# Substitutions in an antibody Fv against a Toprim domain protein

The target was a Toprim domain-containing protein from unclassified Candidatus Bathyarchaeota.

Target sequence: MPSIYLNRLSKEERRKLEIYRDLESLAYEMNLTLDAVIVEGSHDKATLKSLGFKIPILQVSCGRTFNQIVDDMVEKFKKVAILTDFDEEGERISRKLTELMERGGVKVDSFYRNSFKKLMKEAGLTTLESIYTLKQELFSRT

Starting Fv, numbered sequentially along each chain: VH: QVQLKESGPGLVAPSQSLSITCTVSGLSGTIIVFNWVRQPPGKGLEWLGMIFNTSNPHYNSTLKSRLSISKDNSKSQIFLKMNSLQTIDDARYYCVRIELDGVPTLYWGQGTLVTVSA VL: QAVVTQESALTTSPGETVTLTCRSSTGAVADGKLVNWVQEKPDHLFTGLIGAISNREPGVPARFSGSLIGDKAALTITGAQTEDEAIYFCALYYNGLSVFGGGTKLTVL

All structures and outcomes here are model predictions, and experiments might show different effects on binding.

## Trial 1: heavy I31P and light G32S

Changing I to P at heavy position 31 and G to S at light position 32 produced a design that ranked far higher than the start and became the incumbent. In CDR-H1, proline still packed against target S25 and Y28 but lost E24. In CDR-L1, glycine had grazed target K54, whereas serine made no steady contact.

Elsewhere, heavy D101 gained a hydrogen bond to target Y28, and light K33 packed against target N31 and bonded to its backbone, although light Y93 left target L32. Proline and serine both restrict the backbone more than the residues they replaced and may have settled the loops, but their contributions could not be separated.

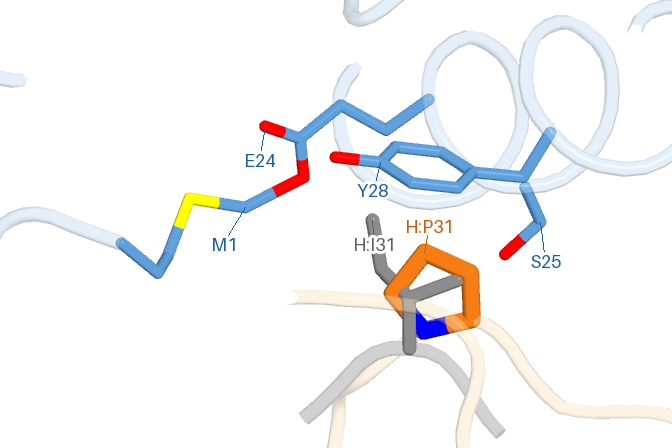
Heavy I31P near target E24, S25 and Y28, with the old side chain gray, the new one orange and target residues blue. The close-ups each come from a single predicted structure, whose polar contacts are dashed; a bond that most other predictions lack is treated as absent in the text.

## Trial 2: heavy F52R and light G96Y

The calculation strongly disfavored F to R at heavy position 52 combined with G to Y at light position 96. Heavy F52, in CDR-H2, had rested against target E29, L32 and T33, while light G96, in CDR-L3, had made a backbone-to-backbone hydrogen bond with L32. The variant adopted a different pose, with arginine at target D22, S25 and E29 and tyrosine at D109, F111 and Y112. These contacts, including a salt bridge to E29, apparently could not replace the hold around L32.

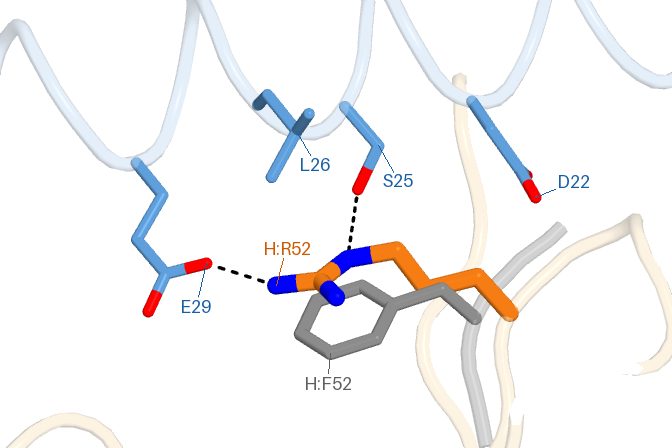
Heavy F52R near target D22, S25 and E29, with the old binder laid onto the new pose.

## Trial 3: heavy N56R

N to R at heavy position 56 left the ranking essentially unchanged, and the incumbent stayed. This CDR-H2 residue gave up hydrogen bonds to target E29 and Y112 for a salt bridge with D109, while still packing against F111. The exchange seemed roughly even.

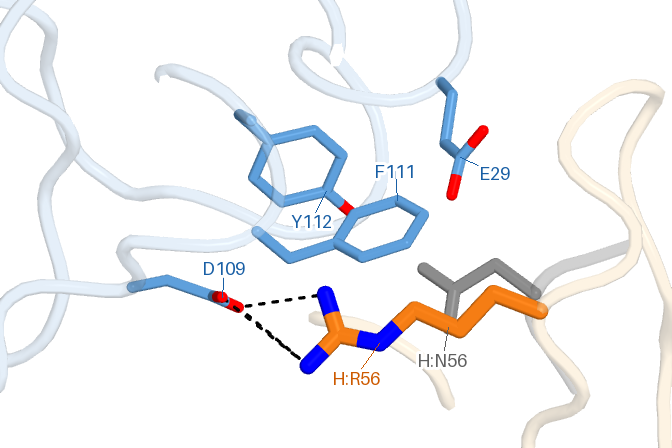
Heavy N56R beside target E29, D109, F111 and Y112.

## Trial 4: heavy F52L and light N95R

With F to L at heavy position 52 and N to R at light position 95, the design ranked far lower. Leucine touched target E29 but, unlike the larger ring, missed L32 and T33. In CDR-L3, asparagine had packed against target T33 and L34 and hydrogen-bonded to D35; arginine instead lay against D35 and K78, forming a salt bridge with D35. Light K33 also lost its bond to the target N31 backbone. Both substitutions thus withdrew packing from the same stretch of the target.

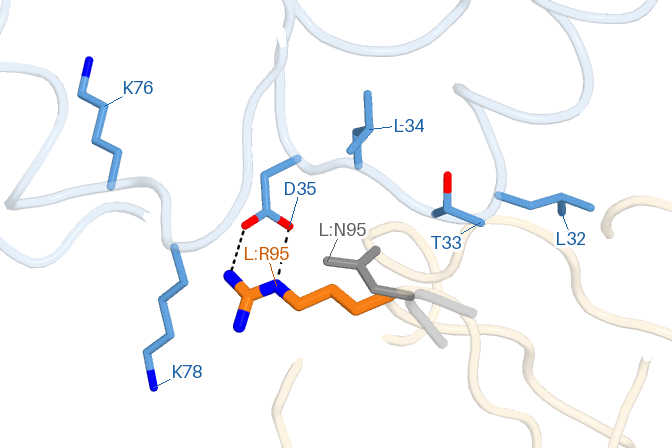
Light N95R near target T33, L34, D35 and K78.

## Trial 5: heavy D101K

D to K at heavy position 101 ranked higher and gave a new incumbent. Aspartate, in CDR-H3, had packed against and hydrogen-bonded to target Y28. Lysine lost the bond but kept the packing, and it reached target E24 to form a salt bridge. A long, positive side chain probably suited this acidic neighbor better than a short, negative one.

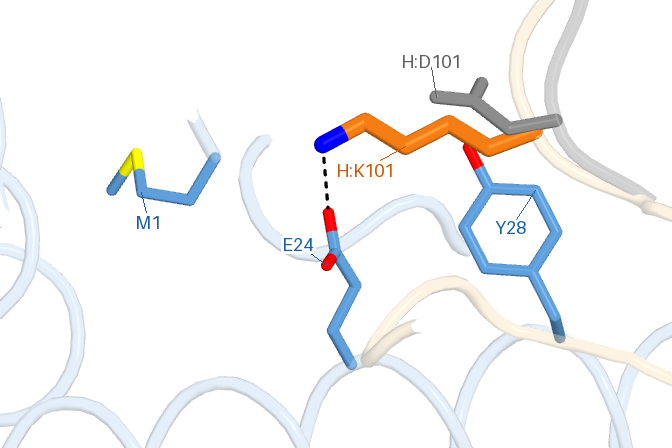
Heavy D101K beside target E24 and Y28.

## Trial 6: light N95R

On its own, N to R at light position 95 ranked about level with the incumbent and was not kept. The salt bridge to target D35 again replaced packing on T33 and L34, perhaps also offsetting small losses at heavy T54, heavy N56 and light K33. This tolerance suggested that heavy F52L had caused most of the drop in trial 4, although the incumbent had since changed.

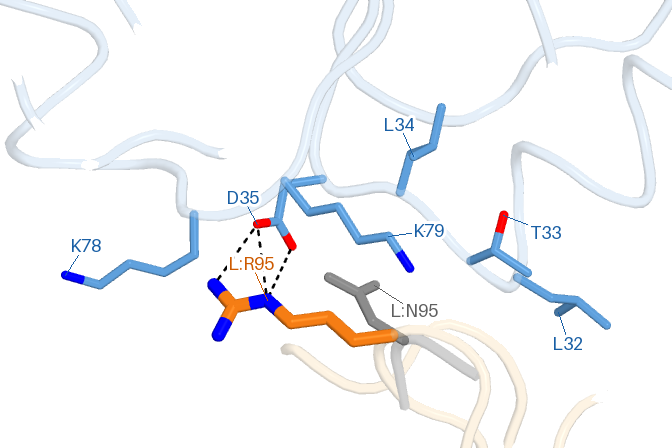
Light N95R beside target T33, L34, D35 and K78.

## Trial 7: heavy N56R and light S32R

The calculation neither favored nor disfavored N to R at heavy position 56 together with S to R at light position 32, so the incumbent remained. Heavy R56 again traded two hydrogen bonds for a salt bridge to target D109, this time near the like charge of K79. Light R32, like serine, found no steady partner. Light N95 exchanged its packing on target T33 and L34 for a backbone bond with L32.

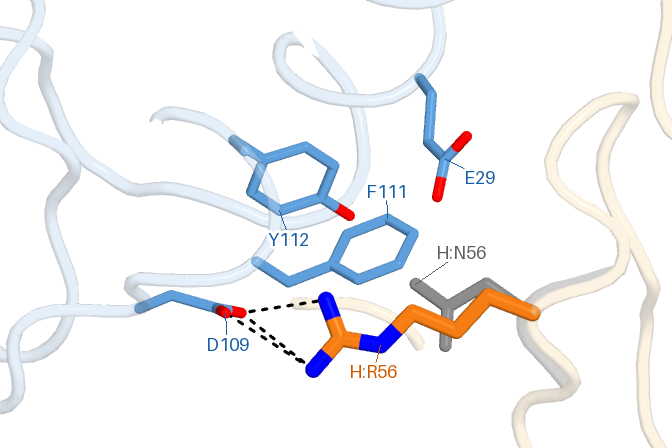
Heavy N56R near target E29, D109, F111 and Y112.

## Trial 8: heavy I98L

I to L at heavy position 98 made no appreciable difference and was set aside. Neither residue at this CDR-H3 position touched the target steadily, so swapping similar hydrophobic side chains presumably left the interface undisturbed.

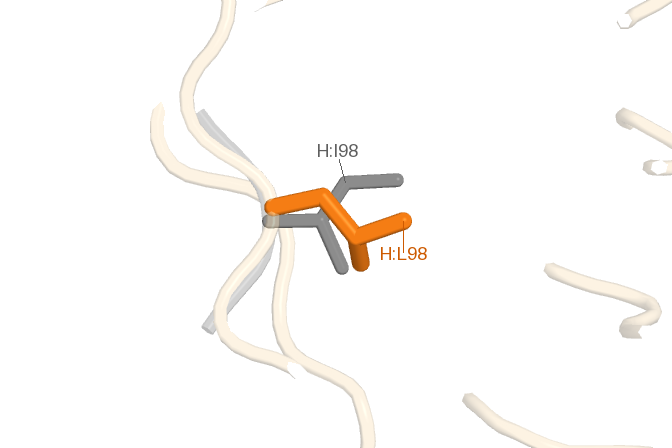
Heavy I98L, with no target residue close enough to be drawn.

## Trial 9: heavy P31L

P to L at heavy position 31 was disfavored. Leucine packed against target E24, S25 and Y28, just as proline did in this incumbent. However, heavy T54 lost packing on target E29 and F111, and heavy K101 lost packing on E24. Proline's advantage may therefore have come from shaping the loop and positioning its neighbors.

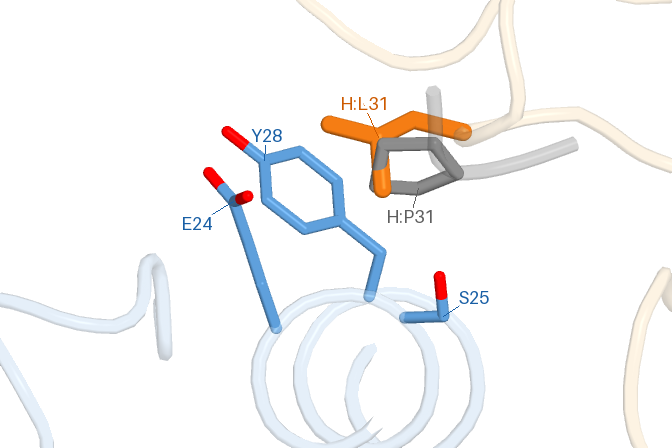
Heavy P31L against target E24, S25 and Y28.

## Trial 10: heavy N56R and light N95R

Pairing N to R at heavy position 56 with N to R at light position 95 left the ranking about where it was, and neither was adopted. The arginines formed salt bridges with target D109 and D35, respectively, at the cost of the asparagines' hydrogen bonds and some packing. Light K33 gained contact with target I55 but lost its backbone partners, N31 and L34. The added charge pairs seemed only to replace what was lost.

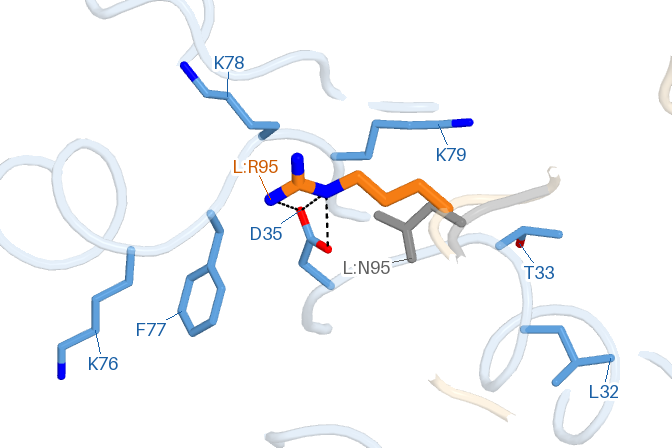
Light N95R near target T33, D35, K78 and K79.

## Trial 11: heavy F52N and heavy L100I

F to N at heavy position 52, with L to I at heavy position 100, ranked far lower. Heavy F52 and the CDR-H3 residue L100 had both packed against target L32, with L100 also touching Y28. Small, polar asparagine and differently branched isoleucine might each have spoiled this fit, but the variant could not be placed reliably enough to interpret its contacts.

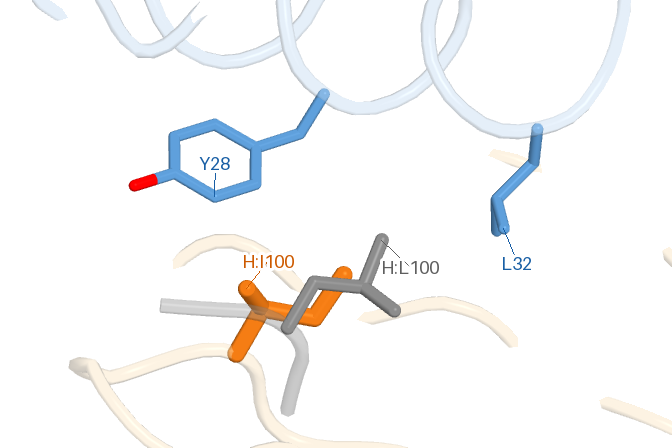
Heavy L100I near target Y28 and L32, with the variant laid onto the earlier design's pose.

## Trial 12: heavy F52Y and light K33Y

The combination of F to Y at heavy position 52 and K to Y at light position 33 was strongly disfavored. Heavy Y52 kept all of phenylalanine's packing partners. Light Y33, in CDR-L1, packed against target N31, L32 and K54 but lacked lysine's hydrogen bonds to the N31 and L34 backbone. Heavy T54 and light N95 lost packing too. The missing bonds may have mattered, although trial 10 had tolerated their loss, and the added hydroxyl at heavy 52 could also have been costly.

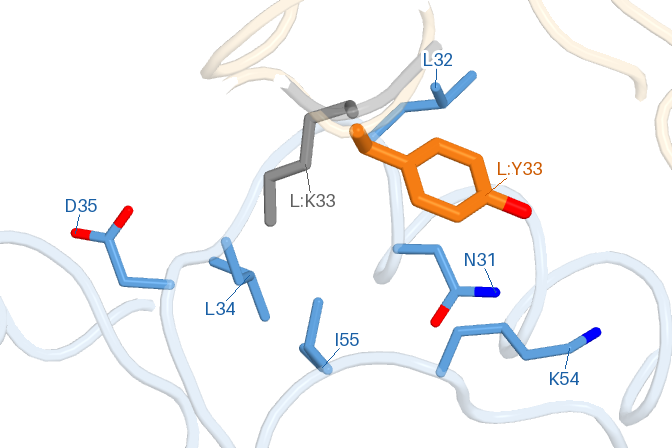
Light K33Y near target N31, L32, L34 and K54.

## Trial 13: light L34I

L to I at light position 34 ranked much the same as the incumbent, which was retained. Both side chains packed against target L32 from CDR-L1, suggesting that this contact accepted either branching pattern.

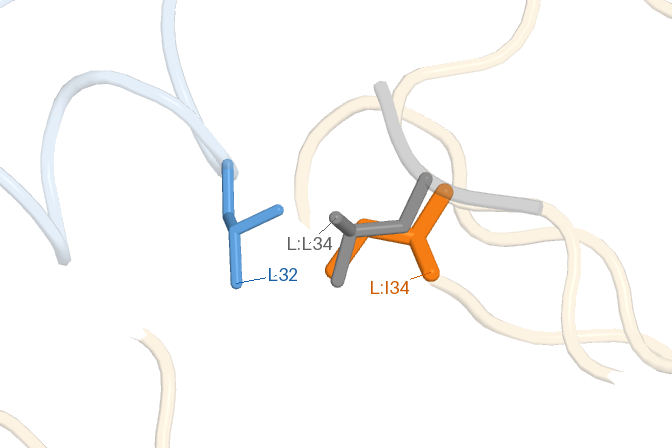
Light L34I beside target L32.

## Trial 14: heavy N56W and heavy L100Q

The design carrying N to W at heavy position 56 and L to Q at heavy position 100 ranked far lower. Tryptophan kept contact with target F111 but made neither of asparagine's hydrogen bonds. Glutamine touched target E24 instead of Y28 and L32, plausibly because a polar amide suited that hydrophobic surface poorly. Heavy I32 picked up target Y28, but heavy P31 lost all its packing. Either substitution could have been responsible.

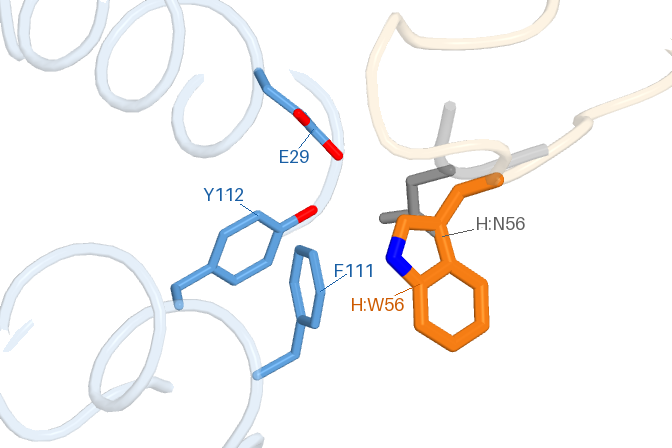
Heavy N56W near target E29, F111 and Y112.

## Trial 15: heavy T54R and heavy K101M

T to R at heavy position 54 plus K to M at heavy position 101 was heavily disfavored. Threonine, in CDR-H2, had hydrogen-bonded to target E29 and packed against E29 and F111; arginine instead formed a salt bridge with D22. Uncharged methionine left target E24 and Y28 for R21 and F139. The pose shifted and heavy P31 lost its packing, which new contacts from heavy M50, F52 and S55 apparently could not make up for.

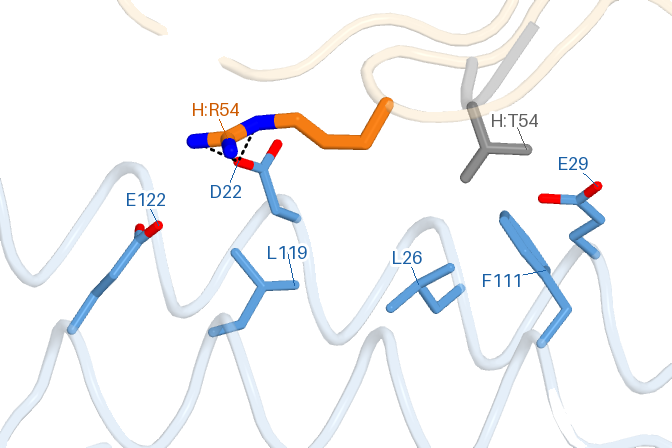
Heavy T54R near target D22, E29 and F111.

## Trial 16: heavy T54S and heavy N56R

T to S at heavy position 54 with N to R at heavy position 56 ranked higher and became the incumbent. Serine kept the hydrogen bond to target E29 and the contact with F111, losing only the packing on E29. Arginine packed against F111 and formed its salt bridge with D109, despite nearby K79, and this time it also hydrogen-bonded to Y112. Since heavy N56R had been neutral beside threonine, the smaller serine may have let it settle better. Serine was never tried alone, however, and might have helped independently.

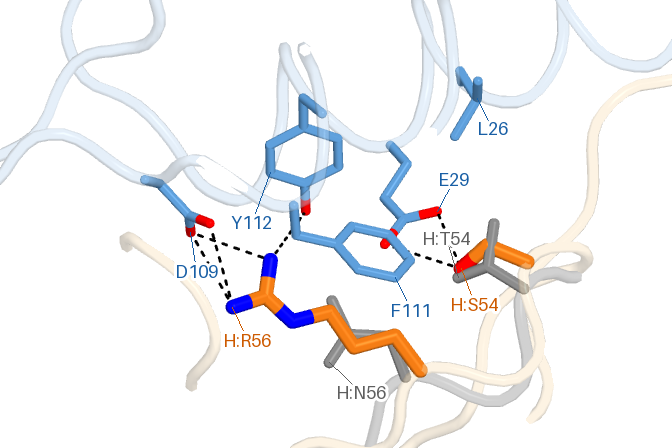
Heavy T54S and N56R near target E29, D109, F111 and Y112.

## The final design

The best design combined heavy I31P, T54S, N56R and D101K with light G32S. It ranked far higher than the start, and its interface was predicted with confidence.

Final sequence: VH: QVQLKESGPGLVAPSQSLSITCTVSGLSGTPIVFNWVRQPPGKGLEWLGMIFNSSRPHYNSTLKSRLSISKDNSKSQIFLKMNSLQTIDDARYYCVRIELKGVPTLYWGQGTLVTVSA VL: QAVVTQESALTTSPGETVTLTCRSSTGAVADSKLVNWVQEKPDHLFTGLIGAISNREPGVPARFSGSLIGDKAALTITGAQTEDEAIYFCALYYNGLSVFGGGTKLTVL

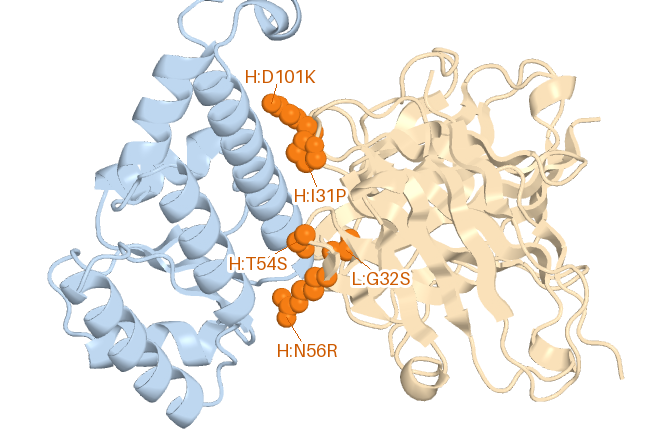
The final complex, with the target pale blue, the binder pale orange and the substituted side chains as orange spheres.

## What this target wants from a binder

The predictions favored a close fit along the helical surface from target E24 to T33. Proline at heavy 31 and lysine at heavy 101 suited the E24 and Y28 end, while phenylalanine at heavy 52 and leucine at heavy 100 covered L32. Beside them, light K33 and G96 bonded to the target backbone, and light 95 met D35 with either asparagine or arginine. Toward target E29, D109, F111 and Y112, the favored pairing was a small hydroxyl side chain at heavy 54 with arginine at heavy 56.

The calculations argued against leucine at heavy 31 and against replacing heavy F52, heavy L100, light K33 or light G96, although those four were only changed in double substitutions. Extra salt bridges brought no predicted gain when they merely displaced existing contacts, and those that came with a changed pose belonged to designs that ranked far lower.